Substitutions in a minibinder designed against a GGDEF domain-containing protein

The starting design was a 93-residue minibinder that lay against its target, a GGDEF domain-containing protein from Marinobacter salarius, with an extended N-terminal loop and two helices. All structures and changes in binding described here were predicted by a computational model, and none was measured.

Target sequence: LPELCAVARRTGQPLTIALLDADHFKAVNDSWGHEFGDRCLQHIADILRRHVKRPRDVAIRFGGEEFAILLPGTDANGALGVCEGILEDIAAIRVPADDGTPVTLTMSAGTATLSQGDDERDLFRRADEALYRAKACGRNRTEQATPEVS

Starting binder sequence: QNRKGNEIITRPSGDDDDDDELIEILKAMIRLAKAALKRSKQAIEEIEEAYKNGELSDEEARREIERQERMIERYSRMKEVLERLIEEYEEEQ

Here is the predicted structure of the unmutated complex.
């Protein structure tokens, strides 16, 4: 039994995971180059640091434009708020390209929350399916996993 | 800054007790990634069986398997990144 899930069960506290992808990031690299793309990723990381700041929260970058956030003690509504704040801030940045063009970007997010009594084995899968829906439904949005059925 | 695309962006407060807690959190995330991998591999088997039974068209089966394969790749990468981050942390200690 994972330690995080054991703590959540013992205290009755929720646990939320969020998976985030930068929208159309290949096109950003293709249009403006890899070094510019790295600057965009730096802006994304800075925004994550401002929003993911509680002592137990973890934010990780897994690949070029893929991110994960772990929010112990945060329920579905709180996680939605964190993700929406992140996505709003990302959509508002203007990253100057070498020719001065202010380039915009967006992200999509999927969340899943483990509540007391839930099975943790599907947590990442549920968040990933929600992320897929966010992309399919237009990107630049957060989708939440459906609650588990008992 | 990590120019190779993997990094811890934020983490629990950083003293020795917090470092042990971070490692346990990372290990818990590895276990979650492993569980997701197992489920996705099982889903591929279920999709293949449904296809053999005539329950899925060629296109439906292909689409569903591709989705599961993308998930497997993501979870495998997540596990590898987490394992590397633990290893790096333990070397610093």
């Amino acid at each position: 039994l994972p330690e995080l899930c054991a703590v959540a069960r013992r205290t009755g506290q929720p646990l939320t995971i969020a998976l985030l992808d930068a929208d159309h990031f290949k096109a950003v690299n293709d249009s403006w180059g890899h070094e510019f793309g790295d600057r965009c990723l730096q802006h994304i990381a800075d925004i994550l640091r401002r929003h993911v700041k509680r002592p137990r929260d973890v934010a990780i970058r897994f690949g070029g434009e893929e991110f994960a956030i772990l929010l112990p003690g945060t329920d579905a509504n709180g996680a939605l708020g964190v993700c929406e704040g992140i996505l709003e801030d990302i959509a508002a940045i203007r990253v100057p390209a070498d020719d001065g063009t202010p380039v915009t970007l967006t992200m999509s997010a999927g969340t899943a929350t483990l509540s007391q009594g839930d099975d943790e084995r599907d947590l990442f899968r549920r968040a990933d399916e929600a992320l897929y829906r966010a992309k399919a439904c237009g990107r630049n949005r957060t989708e939440q996993a459906t609650p588990e059925v008992s | 800054q990590n120019r190779k695309g993997n990094e811890i962006i934020t983490r629990p407060s950083g003293d020795d007790d917090d470092d042990d807690e971070l490692i346990e959190i990372l290990k818990a995330m590895i276990r979650l990634a492993k569980a997701a991998l197992k489920r996705s591999k099982q889903a591929i088997e279920e999709i293949e069986e449904a296809y053999k039974n005539g329950e899925l068209s060629d296109e439906e089966a292909r689409r569903e398997i591709e989705r599961q394969e993308r998930m497997i790749e993501r979870y495998s990468r997540m596990k590898e990144v987490l394992e590397r981050l633990i290893e790096e942390y333990e070397e610093e200690q």

The binder's loop formed backbone hydrogen bonds with target strand residues A59 and R61, setting I9 among target A45, L48 and F67. The binder's helices covered a hydrophobic patch comprising target I60, F62, L70 and F124. At its edge, binder R74 formed salt bridges with target D21, E66 and D128. Each candidate was made from the running best and compared with it.

The first candidate was I9V/R31Q/A33Y. Loop residue I9 occupied the site just described, while R31 and A33 in helix 1 touched target P2 and F124, respectively. It came out behind in the prediction. V9 lost target L48 and gained I60, while Q31 and Y33 kept the old partners. Binder M29 and M78 both lost target F124, perhaps displaced by the bulky tyrosine, although no substitution was isolated.

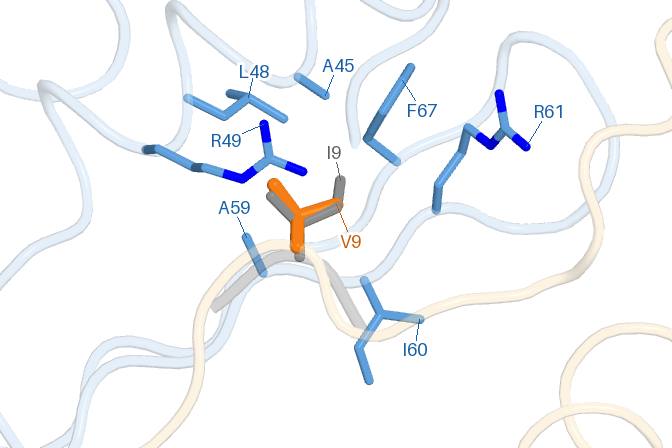
I9V among target A45, L48, A59 and F67, with the old side chain gray, the new one orange and target residues blue. Dashes in these pictures mark polar contacts in a single prediction; some don't hold up in repeat predictions, and the text doesn't count them.

R11Y replaced a loop arginine that only grazed target P55 and D57. The ranking was essentially unchanged, and the starting design was retained. The tyrosine made equally little contact, suggesting a peripheral position.

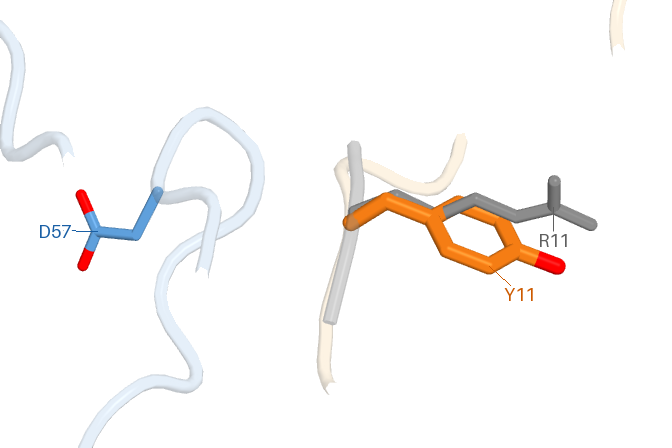
R11Y beside target D57.

In I25G/Y75M/M78I, the original I25 in helix 1 rested on target V58. In helix 2, Y75 met target D128, and M78 met F62 and F124. This candidate ranked higher and became the running best. G25 merely brushed target L70, M75 reached F124, and I78 kept both aromatic partners. Smaller side chains may have let the helices settle better on the hydrophobic patch, but the credit could not be divided.

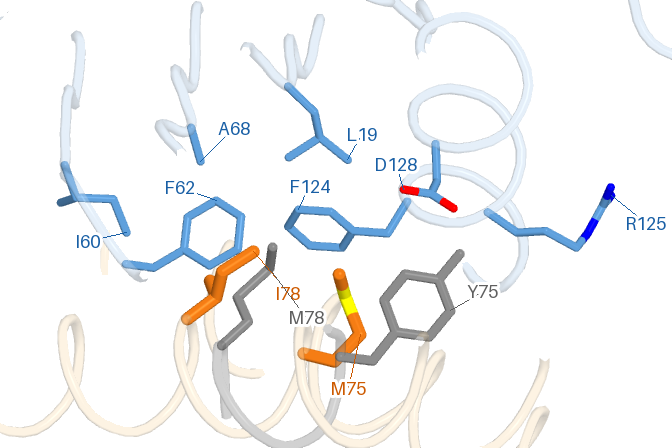
M78I and Y75M near target I60, F62, F124 and D128.

Next came L32E/M71Q/R77Q. Binder L32 in helix 1 contacted target L4, E120 and F124. In helix 2, M71 lay against target R125 and D128, and R77 touched F62 and paired with E66. The prediction placed this candidate behind, with a shifted pose. E32 hydrogen-bonded to the backbone of target D122 but sat near its negative charge, Q71 made little contact, and Q77 lost the salt bridge. Charge repulsion and poorer nonpolar packing probably contributed.

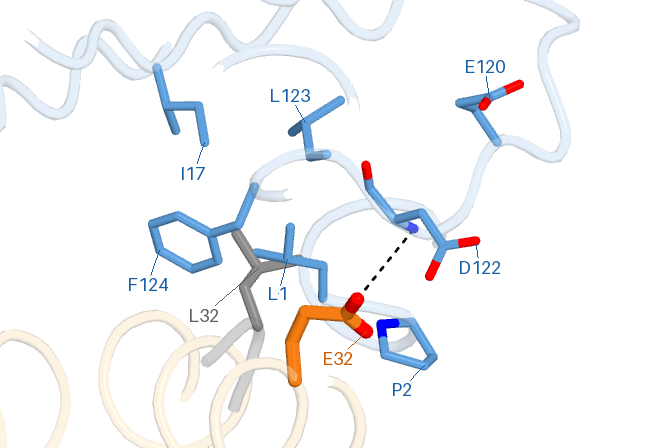
L32E near target E120, D122, L123 and F124.

R31N removed an arginine that now formed a salt bridge with target E3. The candidate ranked level with the running best and was not kept. N31 only skimmed target L1, so the ion pair appeared dispensable.

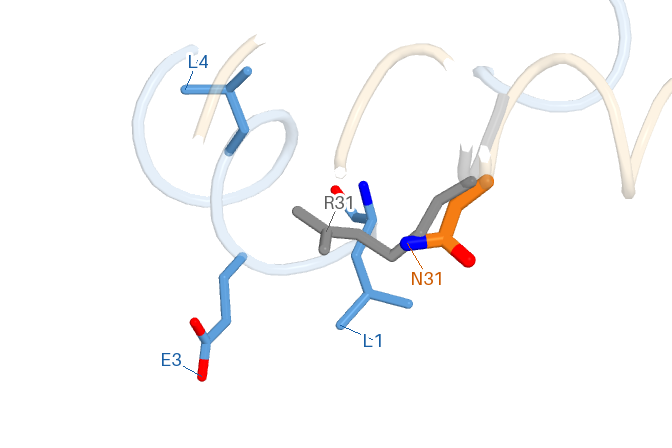
R31N near target L1, E3 and L4.

L32Q/A36G/L82K altered the leucine against target L4, E120 and F124, a helix 1 alanine lightly touching target R121 and F124, and a helix 2 leucine against target I60. It fell far behind in the prediction, and no reliable pose was obtained. Polar groups on the hydrophobic face and a helix-weakening glycine were all plausible causes.

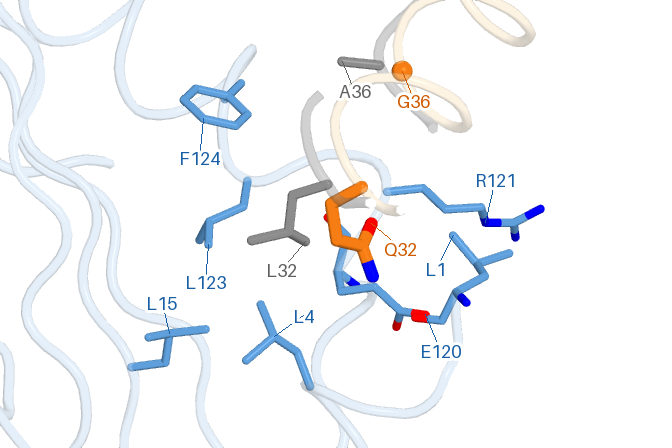
L32Q and A36G, laid onto the earlier design's pose, near target L4, E120, R121 and F124.

L32I changed the same leucine, beside target L4, E120 and F124, to its isomer. It ranked about the same, leaving the running best in place. I32 exchanged target L4 for L123 and kept the other partners, suggesting that nonpolar character mattered more than exact shape.

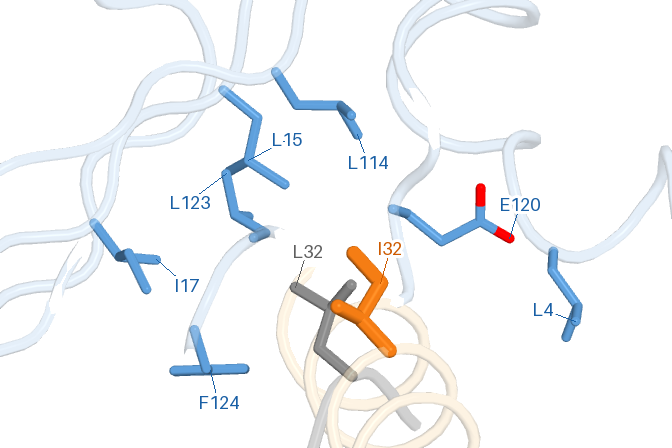
L32I among target L4, E120, L123 and F124.

K4I/E7N/I78F combined two loop substitutions with one in helix 2. Binder K4 had marginal contact with target Q42, as did E7 with I60 and R61, while I78 sat against F62 and F124. The result ranked lower. The new I4 found no stable partner, N7 hydrogen-bonded to the backbone of target R61, and F78 added target I60 and A68. These gains did not explain the outcome, though the larger ring may have disturbed nearby packing, since binder L32 lost target E120.

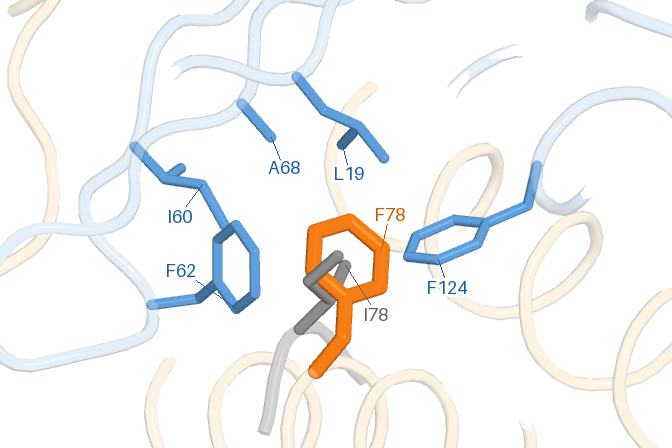
I78F among target I60, F62, A68 and F124.

In N2T/A33R/R74V, binder N2 had no persistent target contact and A33 only grazed target F124. R74 touched target F62 and paired with D21, E66 and D128. This candidate ranked far lower, and the model could not place it reliably. Removing the arginine from that acidic cluster was a likely cause, but so was introducing a long, charged side chain beside target F124.

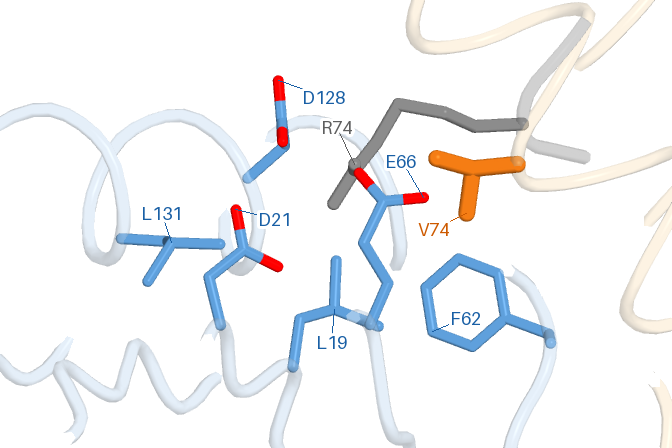
R74V near target D21, F62, E66 and D128.

M29Q/R31E/R77E replaced a helix 1 methionine contacting target I17, L70 and F124, along with the arginines paired with target E3 and E66. It came out behind in the prediction, and the pose moved. Q29 retained only target L70, E31 made little contact, and E77 sat near the like charge of target E66. Lost hydrophobic packing and repulsion could each have contributed.

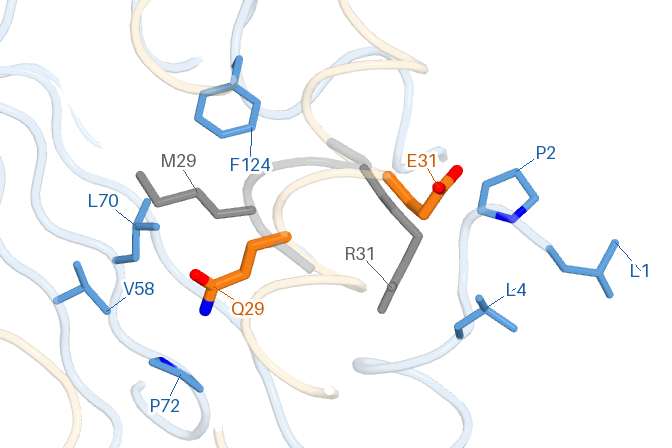
M29Q and R31E near target P2, L4, L70 and F124.

A35M lengthened a helix 1 residue that touched target R121. The predicted standing did not change, and the substitution was dropped. M35 also reached target L1 and E120, but binder R31 and R39 lost salt bridges, possibly offsetting the gain.

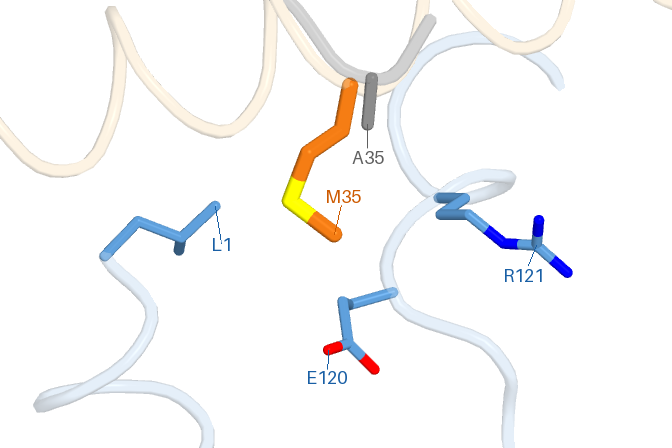
A35M near target L1, E120 and R121.

I9V was then tested alone. The isoleucine contacted target A45, L48, R49, A59, I60 and F67. This candidate came out ahead in the prediction and became the running best. V9 no longer rested against target R49 but kept the other partners and its backbone hydrogen bonds to R49 and A59. The smaller branched residue may have fitted more comfortably, although the contacts offered no clear explanation. The first candidate's setback therefore probably reflected its other substitutions or its different background.

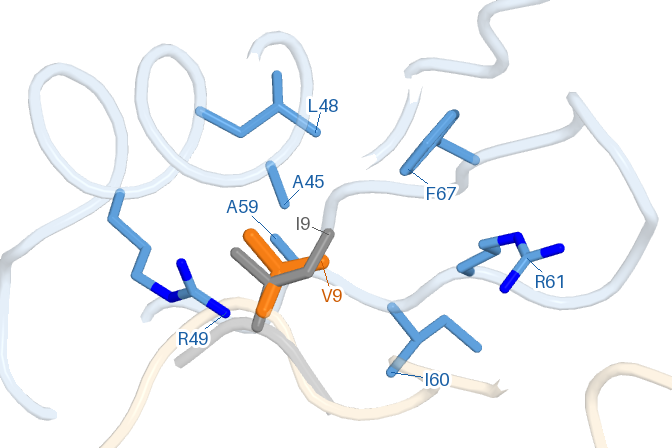
I9V among target A45, L48, R49, I60 and F67.

M71N shortened the helix 2 residue lying against target R125 and D128. The candidate ranked lower. N71 scarcely reached either partner, much like Q71 earlier, suggesting that methionine's long nonpolar chain supplied packing that the amides could not.

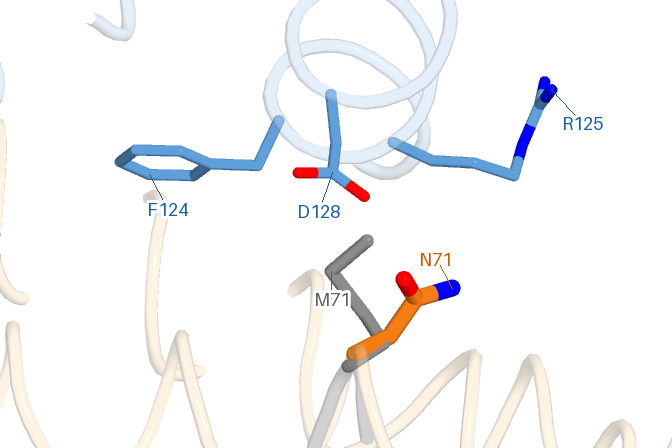
M71N near target F124, R125 and D128.

D18E extended a helix 1 residue in contact with target P55. It came out even in the prediction and was not adopted. E18 kept the same contact and charge, and the extra methylene apparently added nothing.

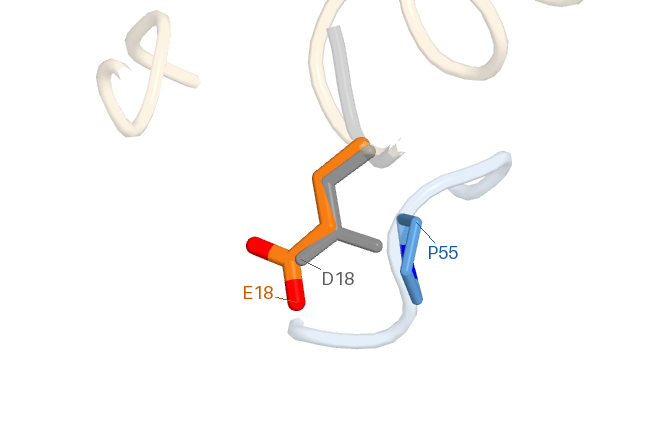
D18E beside target P55.

L22E replaced a helix 1 leucine whose backbone hydrogen-bonded to target P55. The ranking held steady, as did the running best. E22 rested against P55 without that hydrogen bond, suggesting that this margin tolerated a charge.

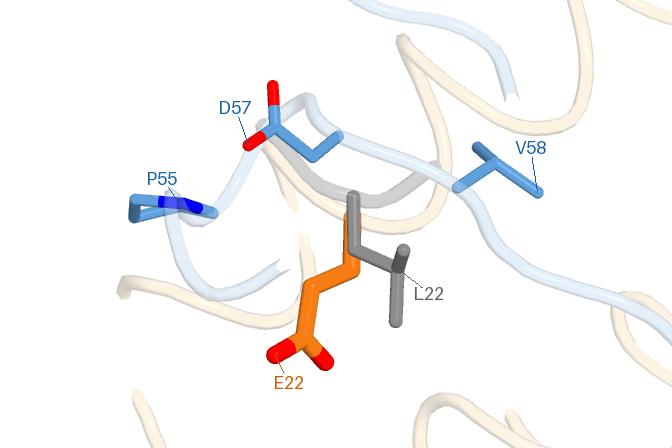
L22E near target P55, D57 and V58.

E21Q neutralized a helix 1 residue touching target P55 and R56. It ranked neither higher nor lower and was set aside. Q21 kept both contacts, so the negative charge seemed unnecessary.

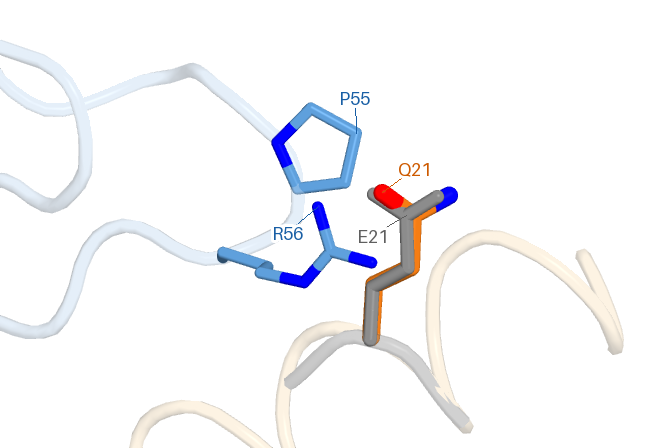
E21Q beside target P55 and R56.

R77K exchanged an arginine that touched target F62, hydrogen-bonded to its backbone and paired with target E66. The prediction showed a tie, and the arginine stayed. K77 kept only the packing against F62. Loss of the salt bridge alone was thus unlikely to explain the lower ranking of the candidates containing R77Q or R77E.

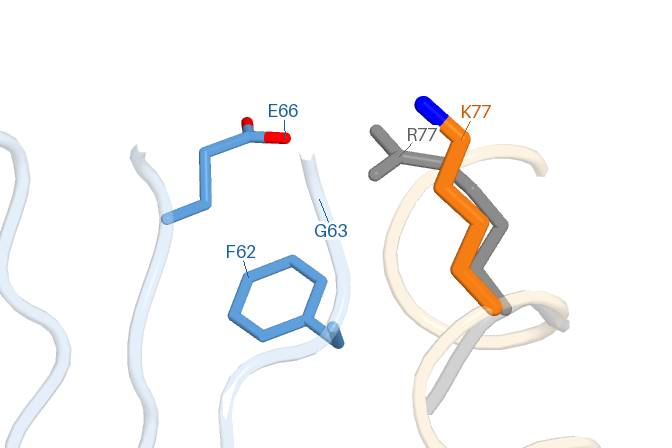
R77K near target F62, G63 and E66.

The overall best design carried I9V/I25G/Y75M/M78I. It ranked far higher than the starting design, and its interface was predicted with confidence.

Final binder sequence: QNRKGNEIVTRPSGDDDDDDELIEGLKAMIRLAKAALKRSKQAIEEIEEAYKNGELSDEEARREIERQERMIERMSRIKEVLERLIEEYEEEQ

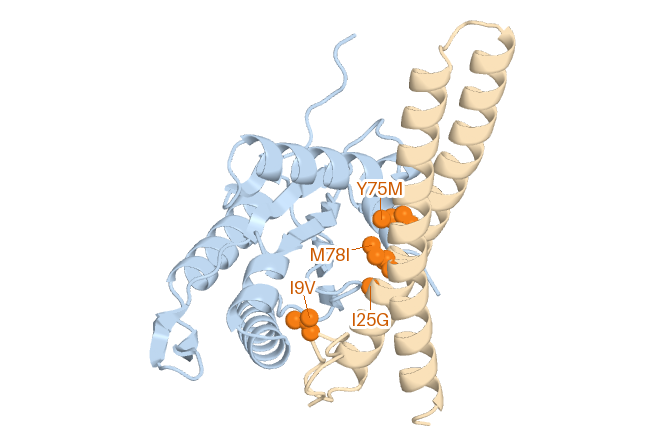
The final complex, with the target pale blue, the binder pale orange and side chains that differ from the start as orange spheres.

Overall, the predictions favored a binder loop paired with the backbone of target A59 and R61, with valine at position 9 facing target A45, L48 and F67. The helices were best served by nonpolar side chains over target I60, F62, L70 and F124, namely M29, leucine or isoleucine at 32, M75, I78, V81 and L82. Glycine at 25 accompanied these, though it was never tested alone. Methionine was preferred at 71, against target R125 and D128, and the favored designs all kept R74 beside target E66 and D128. Binder positions 11, 18, 21, 22, 31, 35 and 77 tolerated the single substitutions tried without benefiting from them.

The predictions argued most directly against a short polar residue at 71. On the less certain evidence of combined substitutions, they also disfavored polar or charged residues at 29, 32 and 82, bulky ones at 33 and 78, glycine at 36, removal of R74, and acidic side chains near target E66 or D122.